# Editing a minibinder against an SRPBCC family protein

Our target was an SRPBCC family protein from the Terrabacteria group: MRYTLEIIINLPRARVIELFDSFENLEKWQEGLISHEHLSGEPGQPGAKTKLLYDMGKRRVEMIETIITRDLPDEFSGTYDAKGVHNIVRNYFHDQGDTTRWVLDSDFRFHGMMRLMSLFTPSSMFKKQTRQTMEAFKQFAEGA

We began with this minibinder: DMKEELIEILRRIKEVLREISDDDDDDDDDYVEEAIIEWIEFLQFYLGLSDDIYEELVEYVEN

Computed backbone of the complex, before any changes:
């Protein structure tokens, strides 16, 4: 399941990158994220793994980020792993002077029974949620 | 309505999985139900569903 989204952030690219490239800021704008822990590799470099812990109310969810590409200010890409799910997310940032065009390419790979379940679930639901997450960063960044 | 759309998706999943499984094996029914509940937990996380919606979806699968 793969899709691409883009939004315009009304900030210069250098400012967008400064705010985006921060787990501490991620905890401020991404709903549910309560902590991050470096696991292995060189922090901030390709191959680095970070555990992300989300509070869902009655449940907590663990996700492992692995950095694939760090080519800032142009690209930051990683994988996000949870039980039965491997999500590849590529982020591209295009300089437009006073604004930034953020392009996000998301590829969900499901395994086991999750793969069968995913065949019945429209990608539009995931795309809509990804857009809401991107808008949350935009709102955070523009208000910072 | 996202809840109604999710219930229809779960109905279709449940129907297809029961057609694949052996109807004479009650353990298969429990396995299918557990797998669907795991999918609902994933959906709650990735779609940002409230605990109330989560509980309604689980109740639908269990009844």

All structures and binding effects here were computed predictions, not laboratory measurements.

## 1. Positions 41 and 51

We changed the binder's glutamate 41 to leucine and aspartate 51 to arginine. Glu41 had made a backbone hydrogen bond with target Arg59, and Asp51 had touched target Lys58. Predicted binding was far weaker, so the starting design remained the incumbent, our best so far. No reliable pose emerged; perhaps this basic loop preferred acidic partners.

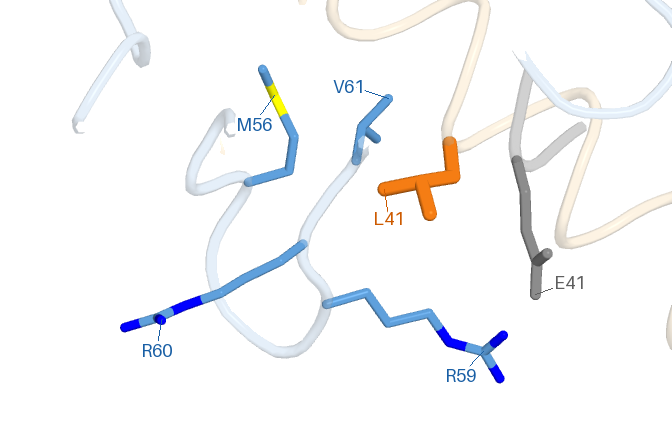
Glutamate 41 to leucine near target Arg59, with the old side chain gray, the new orange and target residues blue. Throughout, dashed lines are the polar contacts of just the one model drawn; the discussion ignores those that don't recur across predictions.

## 2. Positions 9 and 12

Next came isoleucine 9 to leucine and arginine 12 to lysine. Ile9 had rested against target Phe120, Pro122 and Met125, while Arg12 grazed Phe120. This scored below the incumbent. Leu9 traded Pro122 and Met125 for Thr121, suggesting that side-chain shape mattered, though Lys12 also lost touch.

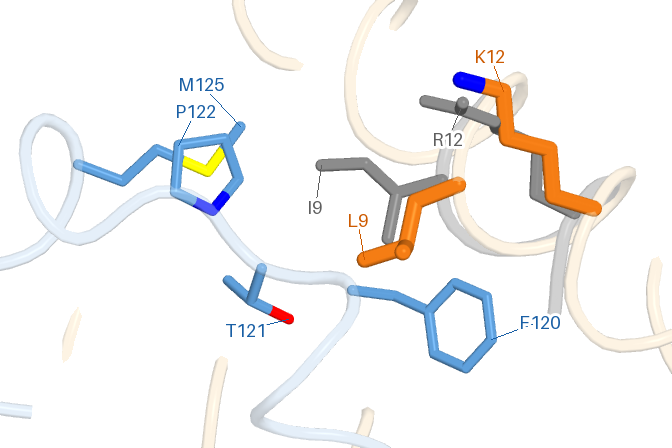
Isoleucine 9 to leucine and arginine 12 to lysine, with target Phe120 and Met125.

## 3. Positions 17 and 47

We took leucine 17 to methionine and leucine 47 to glutamine. The former had met target Met113, Leu116 and Met117; the latter, Met125. The design was predicted to bind far worse. It docked too uncertainly to show why, though polar glutamine may have suited that oily surface poorly.

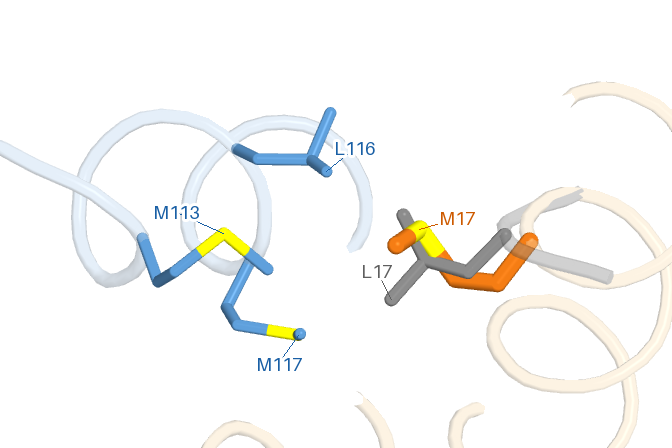
Leucine 17 to methionine, with target Met113, Leu116 and Met117.

## 4. Positions 39 and 41

In the second helix, we changed tryptophan 39 to phenylalanine and glutamate 41 to isoleucine. Trp39 had lain among target Phe110, Met114, Met117, Ser118 and Phe126, hydrogen-bonding to Thr121; Glu41 had engaged Arg59. Predicted binding hardly moved, and the incumbent stayed. Phe39 kept only Met114, Met117 and Ser118, while Ile41 still touched Arg59, so tryptophan's full bulk seemed dispensable.

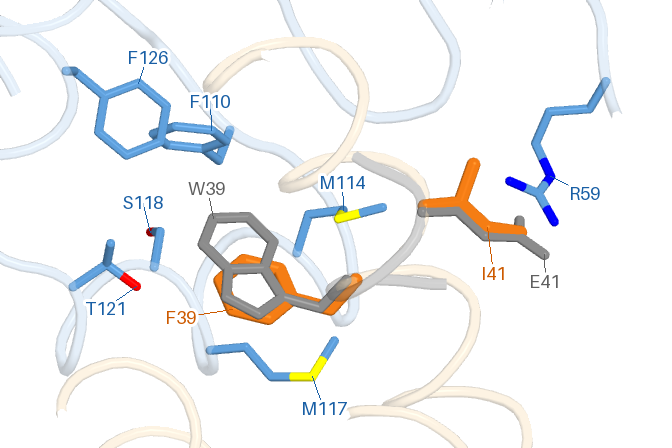
Tryptophan 39 to phenylalanine and glutamate 41 to isoleucine, with target Met117 and Arg59.

## 5. Positions 13, 16, 17 and 31

This step combined isoleucine 13 to serine, valine 16 to isoleucine, leucine 17 to lysine and tyrosine 31 to arginine. Together, the originals had covered target Met113, Leu116, Met117 and Phe120. The result scored far below the incumbent. Ile16 held Phe120, but Ser13 scarcely reached the target, and Lys17 and Arg31 made no lasting contact. Polar residues probably left this hydrophobic patch uncovered.

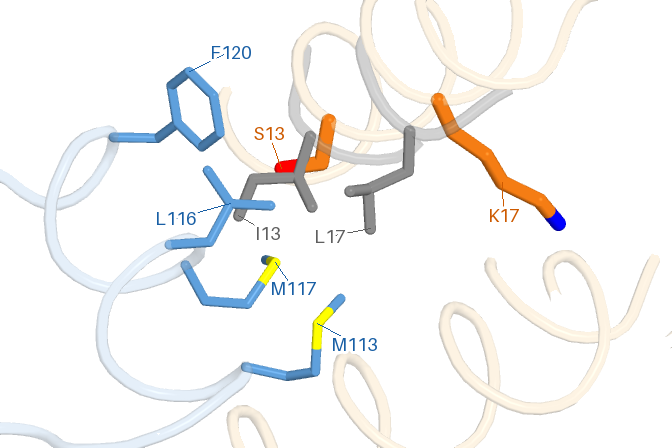
Isoleucine 13 to serine and leucine 17 to lysine, with target Met117 and Phe120.

## 6. Positions 12 and 55

We then tried arginine 12 to lysine and glutamate 55 to aspartate. Arg12 had brushed target Phe120, and Glu55 had formed a salt bridge with target Lys58. The pair scored about level with the incumbent and was not kept. Lys12 lost contact, but Asp55 preserved the bridge, presumably because its charge was unchanged.

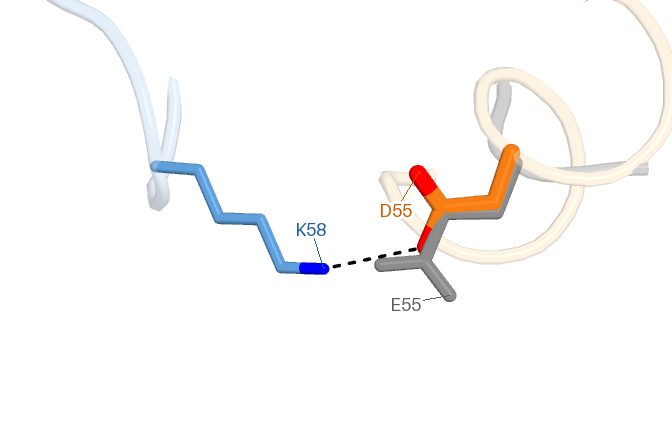
Glutamate 55 to aspartate, with target Lys58.

## 7. Positions 2 and 39

Here we changed methionine 2 to leucine and tryptophan 39 to tyrosine. Met2 had skimmed target Met125; Trp39 had sat against Met114 and Met117, bonded to Thr121. Predicted binding was stronger, making this the incumbent. Leu2 settled onto Met125, while Tyr39 kept the Thr121 hydrogen bond and added another to the backbone of target Met117. Either edit could have supplied the gain.

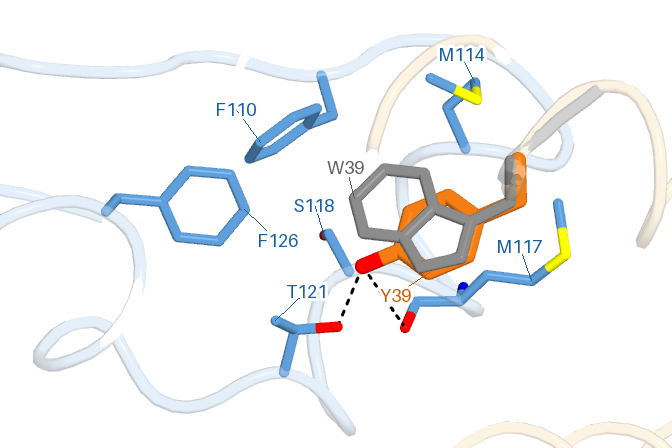
Tryptophan 39 to tyrosine, with target Met117 and Thr121.

## 8. Positions 13, 39, 45 and 51

We combined isoleucine 13 to valine, tyrosine 39 to methionine, phenylalanine 45 to tyrosine and aspartate 51 to glycine. Ile13 had touched target Met117 and Phe120, and Phe45 target Tyr54, Met56, Val61 and Met63. Tyr39 had hydrogen-bonded to Met117 and Thr121, and Asp51 to Lys58. Predicted binding was much weaker. Without a dependable pose, lost hydrogen bonds were only a possible cause.

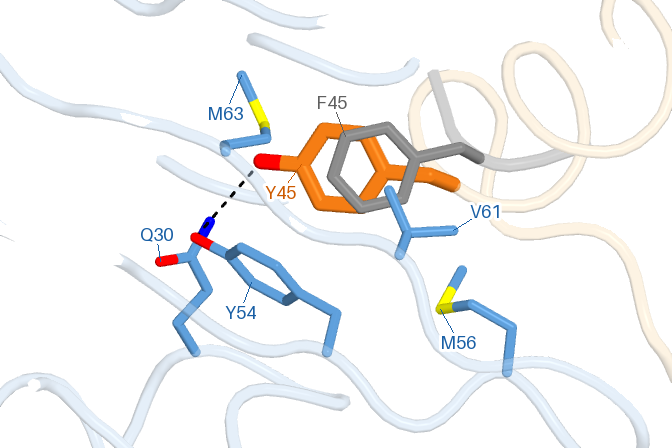
Phenylalanine 45 to tyrosine, with target Tyr54, Val61 and Met63.

## 9. Positions 38, 39, 42 and 43

Next were glutamate 38 to serine, tyrosine 39 to arginine, phenylalanine 42 to valine and leucine 43 to methionine. Glu38 had grazed target Lys83, and Leu43 target Phe126. Both rings had met target Met114, with Phe42 also reaching Val85, Phe110 and Phe126. This scored far below the incumbent. The binder found no convincing placement, plausibly because both aromatic anchors were gone.

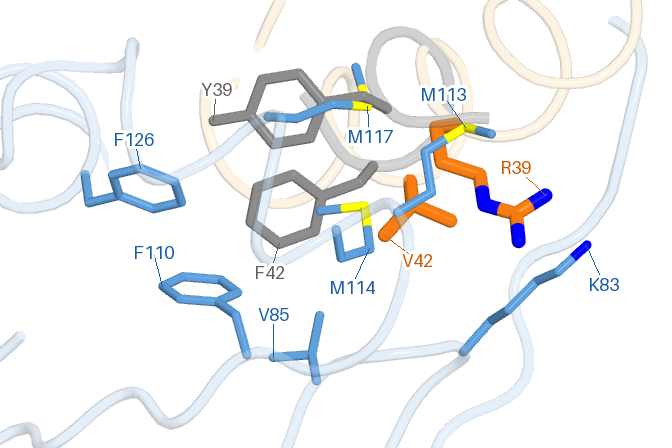
Tyrosine 39 to arginine and phenylalanine 42 to valine, with target Phe110 and Met114.

## 10. Positions 39, 41, 44 and 47

We changed tyrosine 39 to phenylalanine, glutamate 41 to aspartate, glutamine 44 to methionine and leucine 47 to valine. Tyr39 had hydrogen-bonded to target Met117 and Thr121, and Glu41 and Gln44 to Arg59; Leu47 had touched Met125 and Phe126. The variant was predicted to bind much worse. Asp41 formed a salt bridge with Arg59 and much packing survived, but those hydrogen bonds vanished, a likely cost.

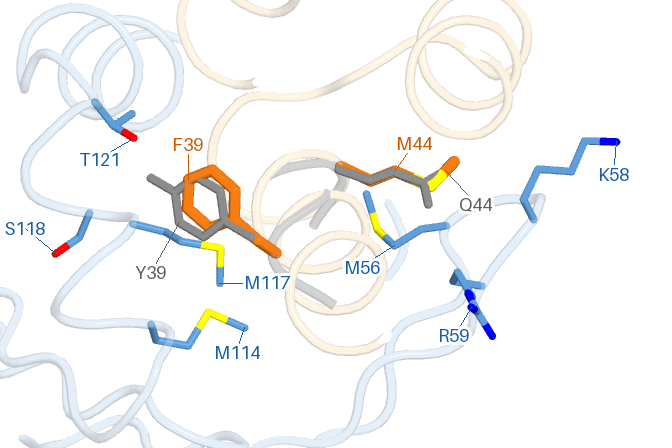
Tyrosine 39 to phenylalanine and glutamine 44 to methionine, with target Thr121 and Arg59.

## 11. Positions 9 and 47

This step took isoleucine 9 to valine and leucine 47 to valine. Both originals had leaned on target Met125. Predicted binding was weaker. Val47 kept its partners, but binder Val9, Leu2 and Glu5 all lost Met125, suggesting that the first helix sat less snugly.

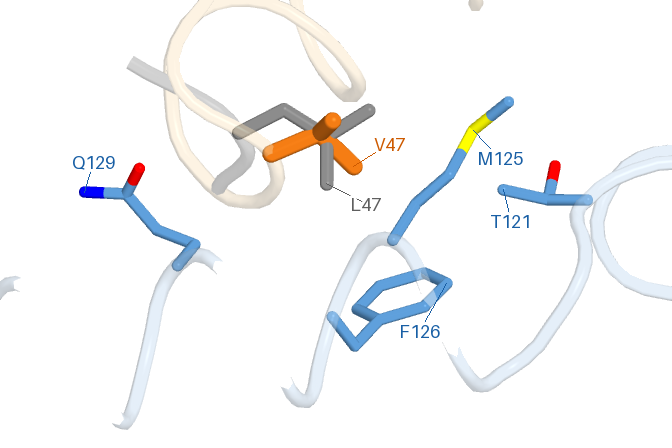
Leucine 47 to valine, with target Met125 and Phe126.

## 12. Positions 13 and 17

We tried isoleucine 13 to tyrosine and leucine 17 to glutamate, where both originals had contacted target Met117. The pair scored far below the incumbent. Tyr13 reached target Leu116, Met117 and Phe120, but Glu17 only brushed Leu116, and binder Tyr39 lost its bond to Met117. Charge beside a greasy patch, or added bulk, may have shifted the fit.

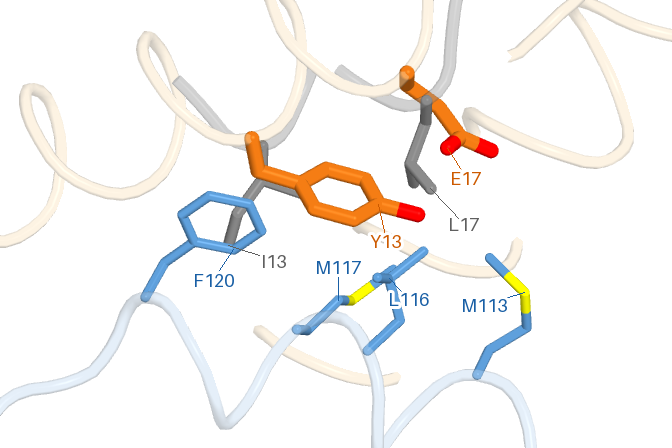
Isoleucine 13 to tyrosine and leucine 17 to glutamate, with target Leu116 and Met117.

## 13. Positions 35 and 48

Then came alanine 35 to glutamine and glycine 48 to asparagine. Ala35 had touched target Met113, while Gly48, in a loop, skimmed target Gln129. This design was predicted to bind better and became the incumbent. Gln35 retained Met113, and Asn48 hydrogen-bonded to target Glu31. That bond was a plausible contributor, although neither edit was tested alone.

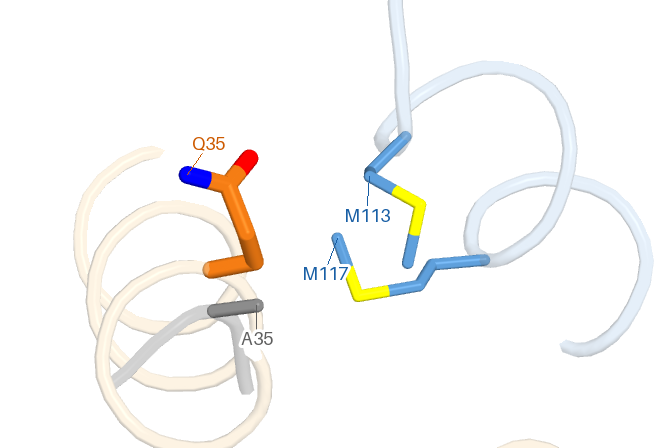
Alanine 35 to glutamine, with target Met113 and Met117.

## 14. Positions 1, 16, 46 and 62

We changed aspartate 1 to serine, valine 16 to phenylalanine, tyrosine 46 to glutamine and glutamate 62 to valine. Val16 had met target Phe120, and Tyr46 target Phe108 and Phe126; the others had no stable partners. The result scored above the incumbent and replaced it. All four positions kept the same partners or none, so contacts did not explain the gain.

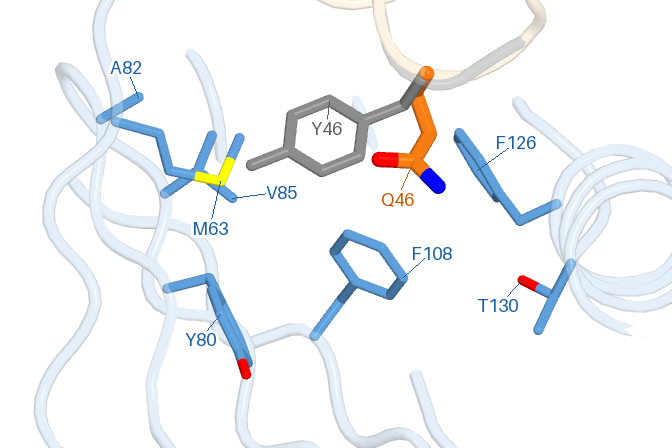
Tyrosine 46 to glutamine, with target Phe108 and Phe126.

## 15. Positions 54 and 55

In the binder's third helix, we took tyrosine 54 to phenylalanine and glutamate 55 to aspartate. The tyrosine had rested on target Arg59, and the glutamate had grazed Lys58. Predicted binding was essentially unchanged, so the incumbent stood. Phe54 kept Arg59, and Asp55 formed a salt bridge with Lys58, perhaps too exposed to water to add much.

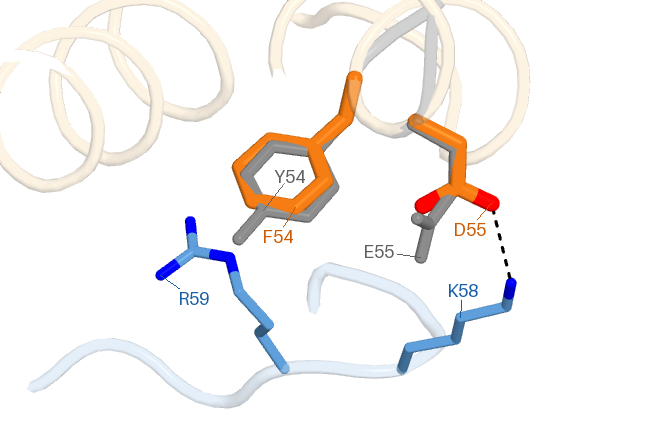
Tyrosine 54 to phenylalanine and glutamate 55 to aspartate, with target Lys58 and Arg59.

## 16. Positions 17, 38, 44 and 47

We combined leucine 17 to isoleucine, glutamate 38 to arginine, glutamine 44 to phenylalanine and leucine 47 to isoleucine. The leucines had touched target methionines, Glu38 had paired with target Lys83, and Gln44 with Arg59. This was predicted to bind far worse. Ile47 held its contacts, but Ile17 loosened, Arg38 faced the likewise positive Lys83, and hydrogen bonds to Arg59 disappeared. Repulsion and lost contacts probably acted together.

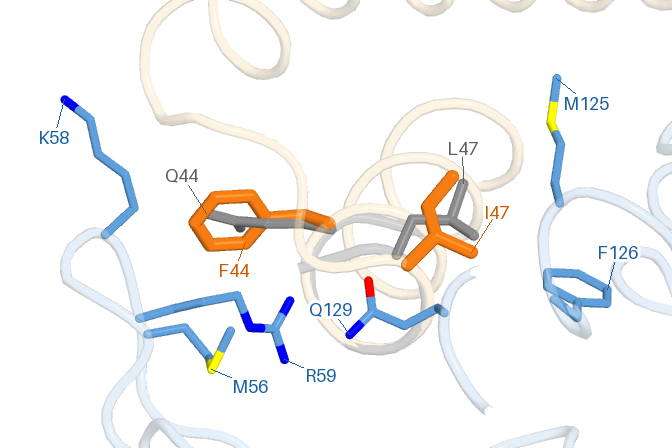
Leucine 47 to isoleucine and glutamine 44 to phenylalanine, with target Met125 and Arg59.

## 17. Positions 42 and 47

Next we changed phenylalanine 42 to leucine and leucine 47 to alanine. Phe42 had nestled among target Val85, Phe108, Phe110, Met114 and Phe126; Leu47 had met Met125 and Phe126. Predicted binding was far weaker. Leu42 missed Phe108, Ala47 missed Phe126, and the binder's first helix left Met125. The smaller residues apparently underfilled the site.

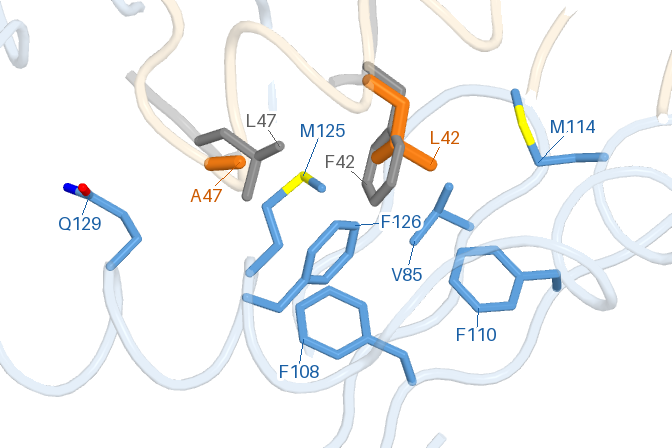
Phenylalanine 42 to leucine and leucine 47 to alanine, with target Phe108 and Phe126.

## 18. Positions 42, 43, 45 and 49

We tried phenylalanine 42 to tyrosine, leucine 43 to serine, phenylalanine 45 to tyrosine and leucine 49 to aspartate. Phe42 and Leu43 had shared target Phe126, Phe45 had covered target Tyr54, Val61 and Met63, and Leu49 had brushed Met56. This scored far below the incumbent. No trustworthy pose appeared; burying polar groups may have been costly.

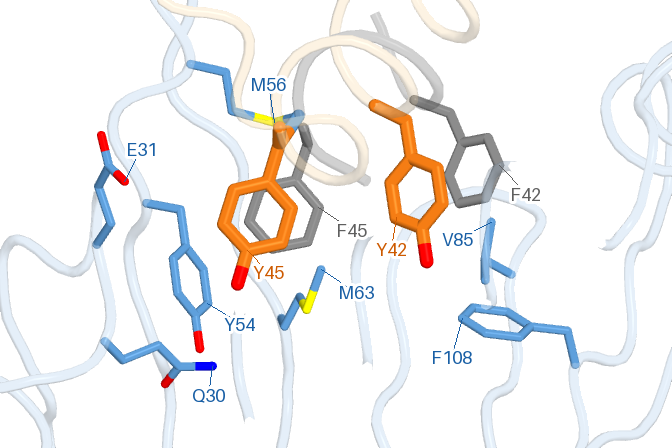
Phenylalanine 42 to tyrosine and phenylalanine 45 to tyrosine, with target Met63 and Phe108.

## What the predictions favored

The best design came from step 14 and was predicted to bind far better than the start: SLKEELIEILRRIKEFLREISDDDDDDDDDYVEEQIIEYIEFLQFQLNLSDDIYEELVEYVVN

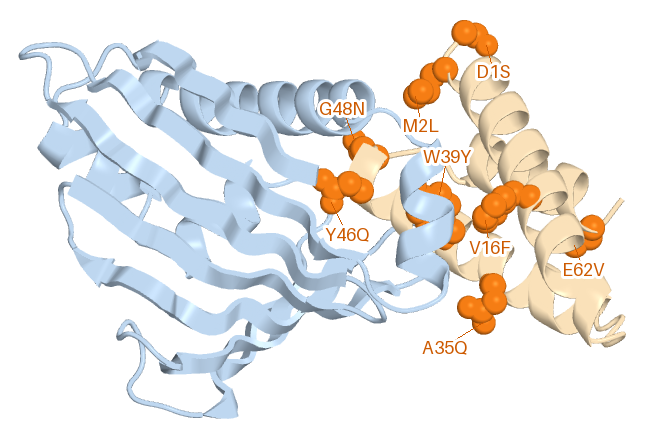
The final complex, with the target pale blue, the binder pale orange and side chains changed from the start as orange spheres.

So what did this target want? Edits always came in groups, so these lessons were inferences. The predictions favored a hydrophobic face, with binder Ile9, Ile13 and Leu17 along the target's stretch from Met113 to Met125, Phe42 in its aromatic cluster, Phe45 on its strands, and Leu47 against Met125 and Phe126. Binder Leu2, Phe16, Gln35 and Gln46 all arrived in improving steps.

Around that face, they favored polar partners: binder Tyr39 for target Thr121, Asn48 for Glu31, Glu38 for Lys83, and Glu41, Gln44 and Asp51 for Lys58 and Arg59. They disfavored designs that shrank the core residues, put polar groups at binder positions 13 and 17, or set positive charge against those basic target residues. Every design that replaced binder Leu17 or Leu47, even conservatively, was predicted to bind worse.